# Fitting a minibinder to acetolactate synthase

This site on acetolactate synthase from Roseobacteraceae poses a problem of mixed chemistry. Its strands present aromatic rings beside charged side chains, and a neighboring loop offers prolines and exposed backbone groups. A binder must cover the nonpolar surfaces while compensating any polar group it takes away from water.

The target sequence, which may be one domain of the enzyme: MCAAMLLLASPLAAAEVPSGQEVVLHEVLVDAQETVTWLRFRFLTPQIAAGATQVSFDVAGQDMLHLCETVALPYIDEYTLSGDKVVISFMDRITEFGQPDPDAVQYFESFRPENGVCMWDEF

The starting minibinder, 67 residues long: MAEELAKKFVEDMKRKGKINKPITKKEVISVLSLFFSEPEEKLEESEDGKALVKEAFKEFKKELKKR

Structure prediction before any mutation:
Amino acid sequence: MCAAMLLLASPLAAAEVPSGQEVVLHEVLVDAQETVTWLRFRFLTPQIAAGATQVSFDVAGQDMLHLCETVALPYIDEYTLSGDKVVISFMDRITEFGQPDPDAVQYFESFRPENGVCMWDEF
Amino acid sequence: MAEELAKKFVEDMKRKGKINKPITKKEVISVLSLFFSEPEEKLEESEDGKALVKEAFKEFKKELKKR
Repeated sequence: MCAAMLLLASPLAAAEVPSGQEVVLHEVLVDAQETVTWLRFRFLTPQIAAGATQVSFDVAGQDMLHLCETVALPYIDEYTLSGDKVVISFMDRITEFGQPDPDAVQYFESFRPENGVCMWDEF
Repeated sequence: MAEELAKKFVEDMKRKGKINKPITKKEVISVLSLFFSEPEEKLEESEDGKALVKEAFKEFKKELKKR
């Protein structure tokens, strides 16, 4: 039974976001500024691409909250990261950090971690 | 390039309901950094980054005047 769990746990099916879209964690960055540190979690989410079946920004907002609490906070704890804000970023294609891609569809939300939950941030 | 990206920045701010008061240059830089996955330093220091910041600020002010 344990040997089959990786196949059925399929990282794609276990994406476990409210919309059911596929999500893949691409990169985690600690972006320390003078007075704030952003913990950036960059996800590949092909279904936000433009088109008839696009997952909209409003729908994706709940997915981002879910990923903040179920992926980002455990990652921060496991690796003992220090930061003030959690930033969840979606991109419809792989983009390089530091190189804007005008053809990519991108969403982001910023959260403040508080007592094991992610609070929507003002910014 | 800067004009296209600046319009995407304004669309993001608009759908979040954040075009409702004046914005500072630092706030523009931070949102551009978060939205486009750009280091803040590159936006502040490079010619391309400065051009984007300037255009984004201009587009935001233009959109704010429409309310």

Every structure and outcome here is a computed prediction, with no laboratory measurement behind it.

In the starting model, the binder's first helix runs past target P100, P102 and F57. Its second helix lies across target W38, V87 and F108, and the following loop meets target F97 and G98. Each round edits the parent sequence, meaning the best design so far, and is judged against it. Edited positions always belong to the binder.

## Round 1: position 34

The edit is L to S at position 34, and of the two sequences, the parent is by far the better predicted binder. Binder L34 rests against target W38, V87 and F108, whereas the variant cannot be placed reliably. A small, polar serine probably leaves this hydrophobic patch poorly covered.

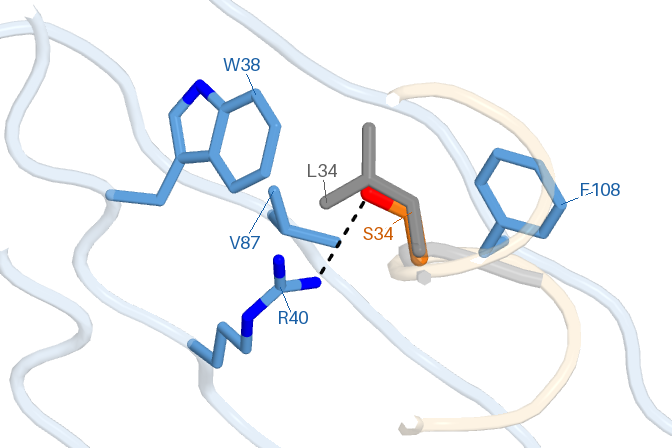
L to S at position 34 near target W38, R40, V87 and F108, with the old side chain gray, the new one orange and target residues blue. The close-ups each come from a single predicted structure, whose polar contacts are dashed; only those that persist from model to model count as bonds in the text.

## Round 2: positions 12, 34 and 38

Combining D to Q at position 12, L to V at position 34 and E to H at position 38 is predicted to hinder binding. Binder D12 only grazes target F108, while the glutamine lies against both F108 and F57. Binder V34 and H38 keep their predecessors' partners.

Elsewhere, binder K16 trades its hydrogen bond to the target's F108 backbone for side-chain contact and a salt bridge with target E109. Binder M13 reaches target F123, but binder S30 and E40 lose target W38. The cost cannot be assigned to any one edit.

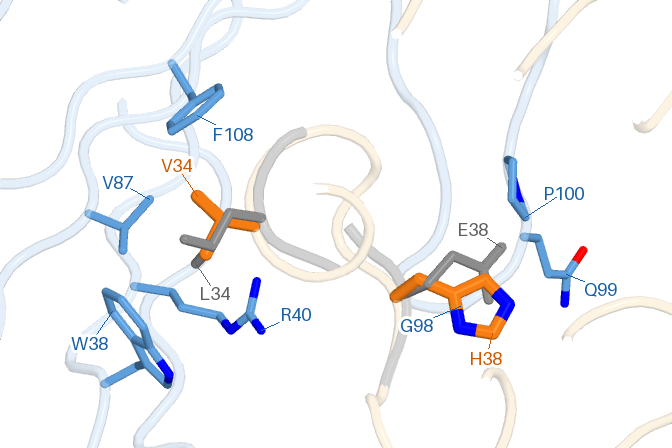
L to V at position 34 and E to H at position 38, near target W38, V87, G98, P100 and F108.

## Round 3: position 35

With F to L at position 35, the variant is predicted to perform better against the target than the parent sequence. Both residues touch target Q106 and F108 and hydrogen-bond to Q106 through their backbone, so the contacts alone do not explain the gain. Leucine may fit the space more comfortably than a rigid ring while staying hydrophobic. This variant becomes the parent sequence.

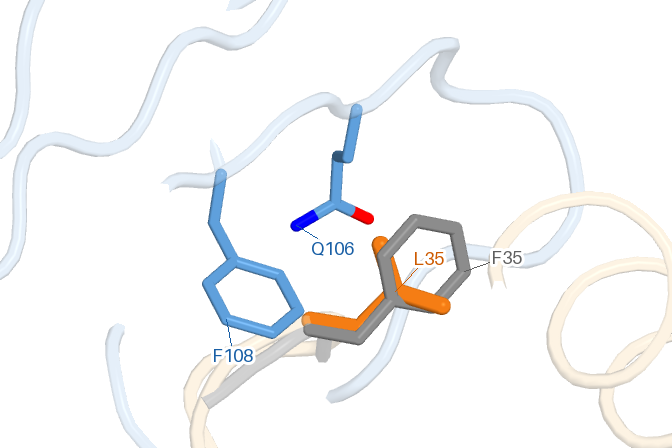
F to L at position 35, beside target Q106 and F108.

## Round 4: position 35

Introducing L to W at position 35 sharply decreases predicted affinity. Binder L35 sits against target Q106 and F108, but tryptophan yields no dependable arrangement of the complex. Since leucine also outranks phenylalanine, the likely lesson is that room here is limited.

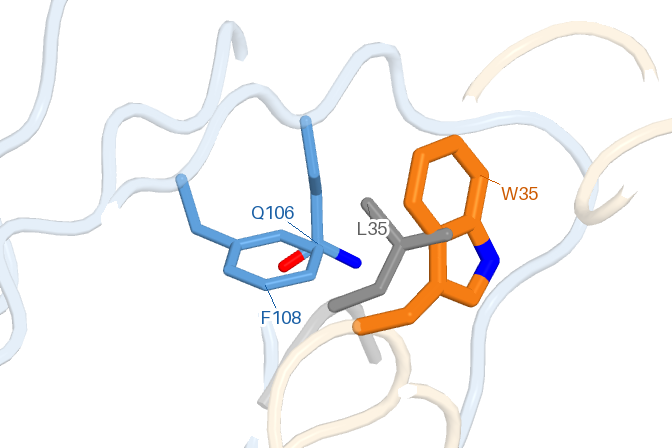
L to W at position 35, beside target Q106 and F108.

## Round 5: position 34

The edit L to S at position 34, now made alongside binder L35, gives a variant expected to bind far worse. In this parent, binder L34 reaches target F123 as well as W38, V87 and F108. Serine again leaves the binding mode uncertain, suggesting that the leucine matters with either neighbor.

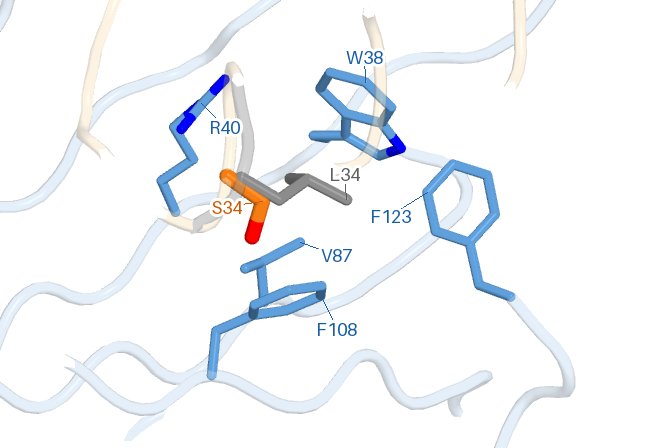
L to S at position 34, overlaid on the parent's pose, with target W38, V87, F108 and F123.

## Round 6: position 15

With R to I at position 15, the modelled binder engages the target less strongly than the parent sequence does. Binder R15 lies along target F57 and Y107 and hydrogen-bonds to the target's Q106 backbone. Isoleucine keeps only the F57 contact. Arginine probably suits this spot because its long stem can cover rings while its tip donates a hydrogen bond.

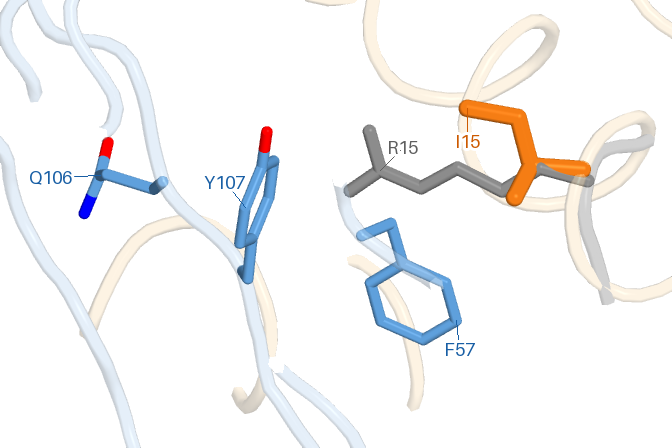
R to I at position 15, with target F57, Q106 and Y107.

## Round 7: positions 26, 38 and 40

The edits are K to R at position 26, E to D at position 38 and E to D at position 40. Between variant and parent, the predictions strongly favor the parent. There, binder K26 skims target T35, binder E38 meets target G98 and P100, and binder E40 meets target Q33 and W38. The variant has no trustworthy placement to compare. Every charge is preserved, so reach or shape is the likelier cause, though the responsible edit is unknown.

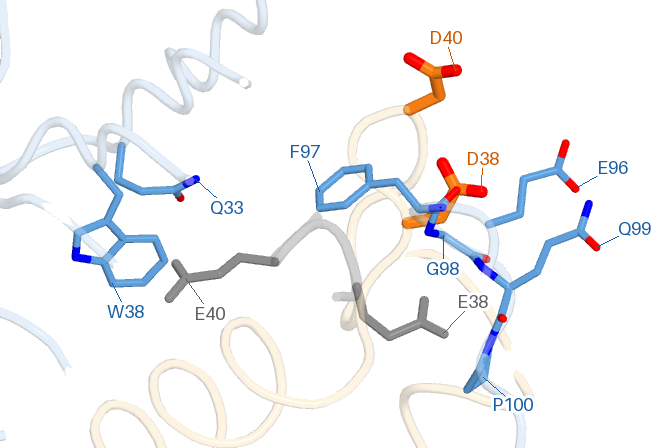
E to D at positions 38 and 40, overlaid on the parent's pose, with target Q33, W38, G98 and P100.

## Round 8: positions 18, 35 and 40

Together, K to W at position 18, L to Y at position 35 and E to Y at position 40 greatly hinder predicted binding. Binder W18 adds target F108 to the lysine's contact with F123. However, binder Y35 loses target Q106, binder Y40 loses target W38, and binder R15 releases target F57, Q106 and Y107. Crowding at position 35 would agree with round 4, but that edit is not isolated here.

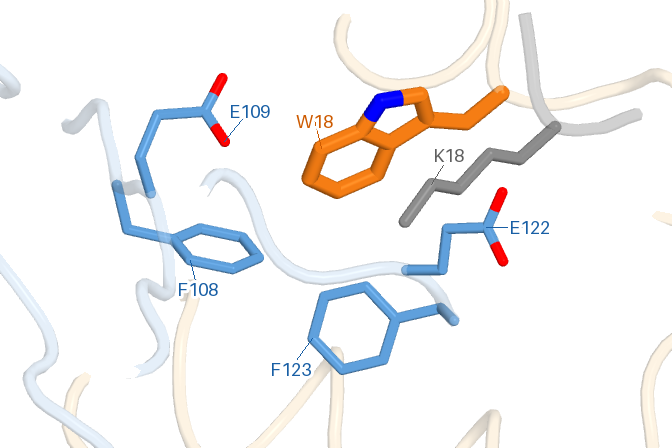
K to W at position 18, with target F108, E109, E122 and F123.

## Round 9: position 40

With E to P at position 40, the variant's computed performance is on par with the parent sequence. Proline touches target Q33 and W38 just as glutamate does, which suggests that the negative charge is dispensable. Proline is also often tolerated at the start of a helix, and this position begins the binder's third. The parent keeps its glutamate.

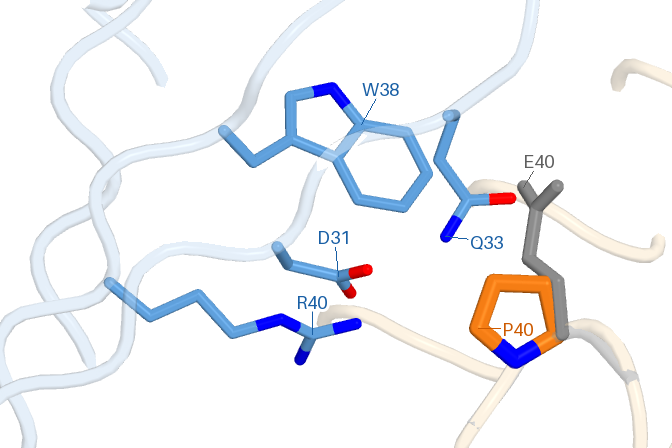
E to P at position 40, with target D31, Q33, W38 and R40.

## Round 10: position 12

Introducing D to Y at position 12 greatly lowers the expected affinity. Where aspartate brushes target F108, tyrosine contacts target F57, F108 and F123 and hydrogen-bonds to the F108 backbone.

Its neighbors shift, however. Binder R15 loses target Y107 and its hydrogen bond to the Q106 backbone, and binder K16 swaps the target's F108 backbone for a salt bridge with E109. The ring may displace interactions worth more than those it adds.

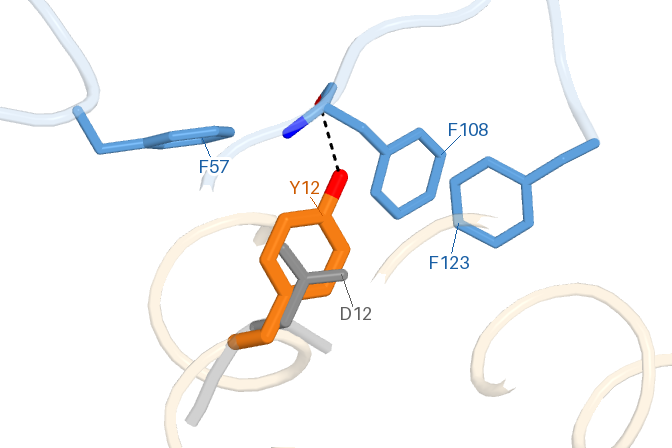
D to Y at position 12, with target F57, F108 and F123.

## Round 11: positions 15, 34 and 40

A variant carrying R to V at position 15, L to I at position 34 and E to S at position 40 is predicted to bind much worse. Its position on the target is unresolved, so new contacts cannot be read. Valine cannot reproduce the arginine's hydrogen bond to target Q106, isoleucine changes the shape offered to target V87 and F108, and serine has less reach toward target Q33 and W38. Any of these could contribute.

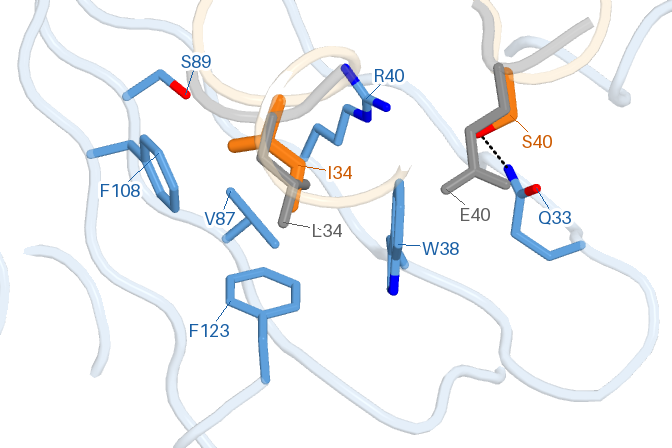
L to I at position 34 and E to S at position 40, with target Q33, W38, V87 and F108.

## Round 12: positions 16, 34 and 36

With K to N at position 16, L to M at position 34 and F to Y at position 36, the binder is expected to engage far less strongly than its parent. In the parent, binder K16 bonds to the target's F108 backbone, binder L34 covers the hydrophobic patch, and binder F36 only just reaches target P100 and Q106. No reliable complex emerges for the variant, leaving the edits' separate effects unknown.

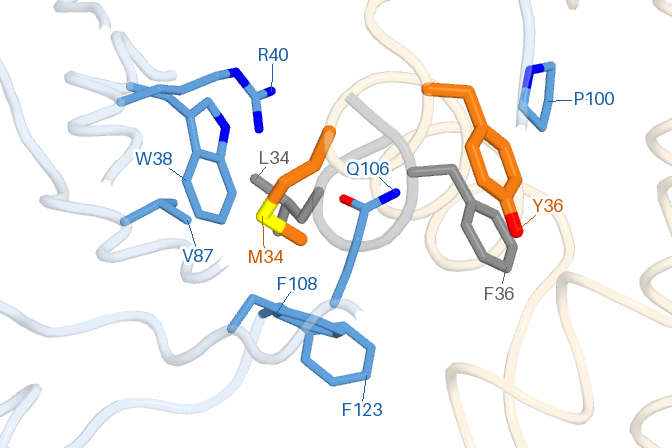
L to M at position 34 and F to Y at position 36, with target W38, V87, P100, Q106 and F108.

## Round 13: position 38

The edit is E to I at position 38, and of the two sequences, the variant is the better predicted binder. In the binder's loop, glutamate touches target G98 and P100, while isoleucine touches only P100. A hydrocarbon side chain plausibly suits the proline ring better than a carboxylate, which is costly to pull from water. This variant becomes the parent sequence.

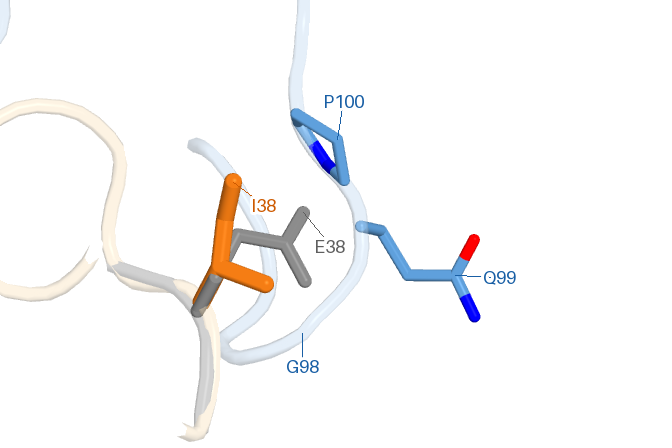
E to I at position 38, with target G98, Q99 and P100.

## Round 14: positions 30, 36 and 67

Combining S to I at position 30, F to L at position 36 and R to Q at position 67 is predicted to help binding. Binder I30 meets target W38 and F123 as serine does, but offers those rings more nonpolar surface. Position 36 stays at the fringe, and position 67 has no consistent target contact before or after.

Binder K8 and D12 settle against target P102 and F108, respectively. Binder E40 now hydrogen-bonds to target W38 instead of resting on it, and binder L34 loses target F123. Position 30 is a plausible contributor, but no variant separates these edits. All three are carried forward.

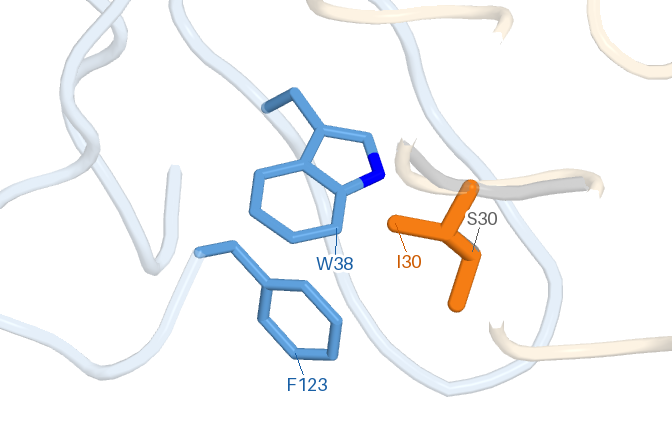
S to I at position 30, with target W38 and F123.

## Round 15: positions 12, 16 and 36

With D to L at position 12, K to L at position 16 and L to E at position 36, the variant is predicted to perform far worse than the parent sequence. In the parent, binder D12 touches target F108, and binder K16 touches target F57 and bonds to the F108 backbone. The variant finds no convincing placement. Losing the lysine's hydrogen-bond donor could matter, as could altering position 12 or putting a charge near target P100.

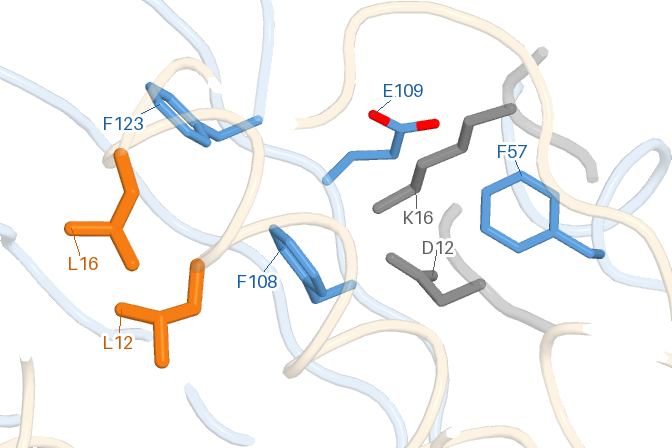
K to L at position 16 and D to L at position 12, overlaid on the parent's pose, with target F57, F108, E109 and F123.

## Round 16: positions 12, 38 and 42

Introducing D to W at position 12, I to V at position 38 and K to T at position 42 decreases computed affinity. Binder W12 still touches target F108, and binder V38 meets target G98 as well as P100, but binder T42 lacks the lysine's hydrogen bond to the target's G98 backbone.

Binder R15 and K16 lose the same contacts as in round 10, while binder K16 and K18 gain salt bridges to target E109 and E122, respectively. The new charge pairs apparently do not offset the combined losses.

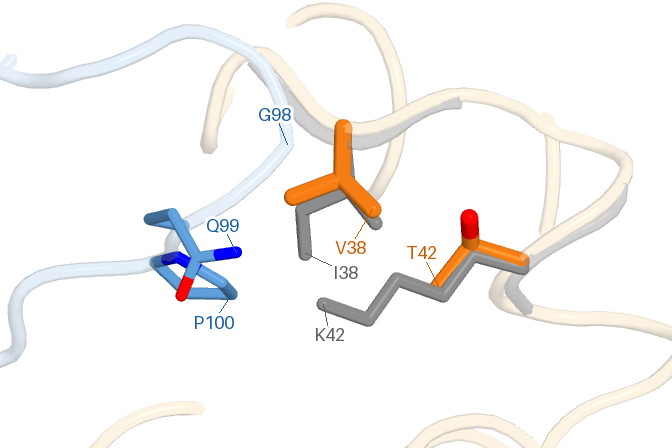
I to V at position 38 and K to T at position 42, with target G98, Q99 and P100.

## Round 17: position 16

The variant with K to N at position 16 is predicted to bind far worse. Asparagine keeps the lysine's contact with target F57 and its bond to the F108 backbone, and adds contacts with target Y107, F108 and the Q106 backbone. Those local changes do not explain the drop. Farther along the helix, binder E4, L5 and K8 lose interactions with target P102, so the shorter side chain may draw the helix out of position.

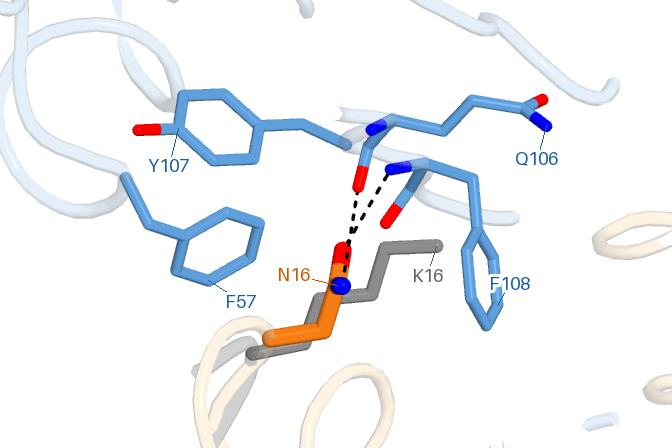
K to N at position 16, with the parent overlaid on the variant's pose, near target F57, Q106, Y107 and F108.

## The best design

The best design is the variant from round 14: MAEELAKKFVEDMKRKGKINKPITKKEVIIVLSLLLSIPEEKLEESEDGKALVKEAFKEFKKELKKQ

It carries S to I at position 30, F to L at positions 35 and 36, E to I at position 38 and R to Q at position 67. It is predicted to bind far better than the starting design, and its interface is modelled with confidence.

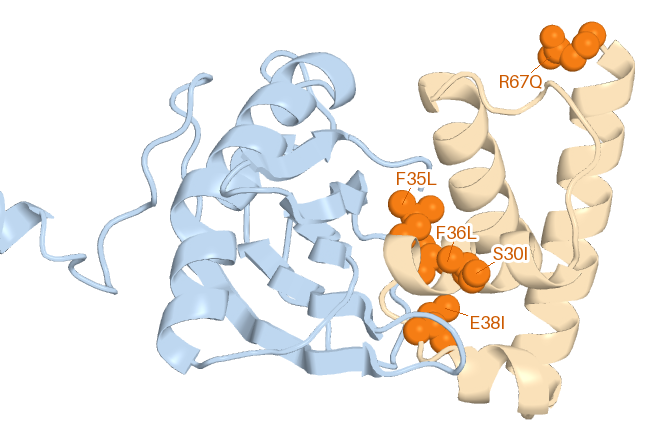
The whole final complex, with the target pale blue, the binder pale orange and side chains that differ from the start as orange spheres.

## What this target wants from a binder

The predictions favor medium-sized aliphatic side chains against the target's aromatic strand surface. Binder L34 covers target W38, V87 and F108, and binder L35 fits beside target Q106 and F108. Binder I30 and V31 extend this patch to target F123, though neither is tested alone. In the binder's loop, isoleucine at position 38 is preferred to glutamate against target P100.

Around this center, the predictions favor long, basic side chains that reach the target's backbone, especially binder R15 to target Q106 and binder K16 to target F108. Binder K8 and K42 make similar bonds, and binder S33 and S37 bond to target R40 and R42, but their individual value is untested. Binder position 40 accepts glutamate or proline.

In the binder, the predictions argue against serine at position 34, large rings at positions 12 and 35, and shorter replacements at positions 15 and 16. A side chain that gains contacts can still weaken predicted binding, so judge each edit by what happens across the whole interface.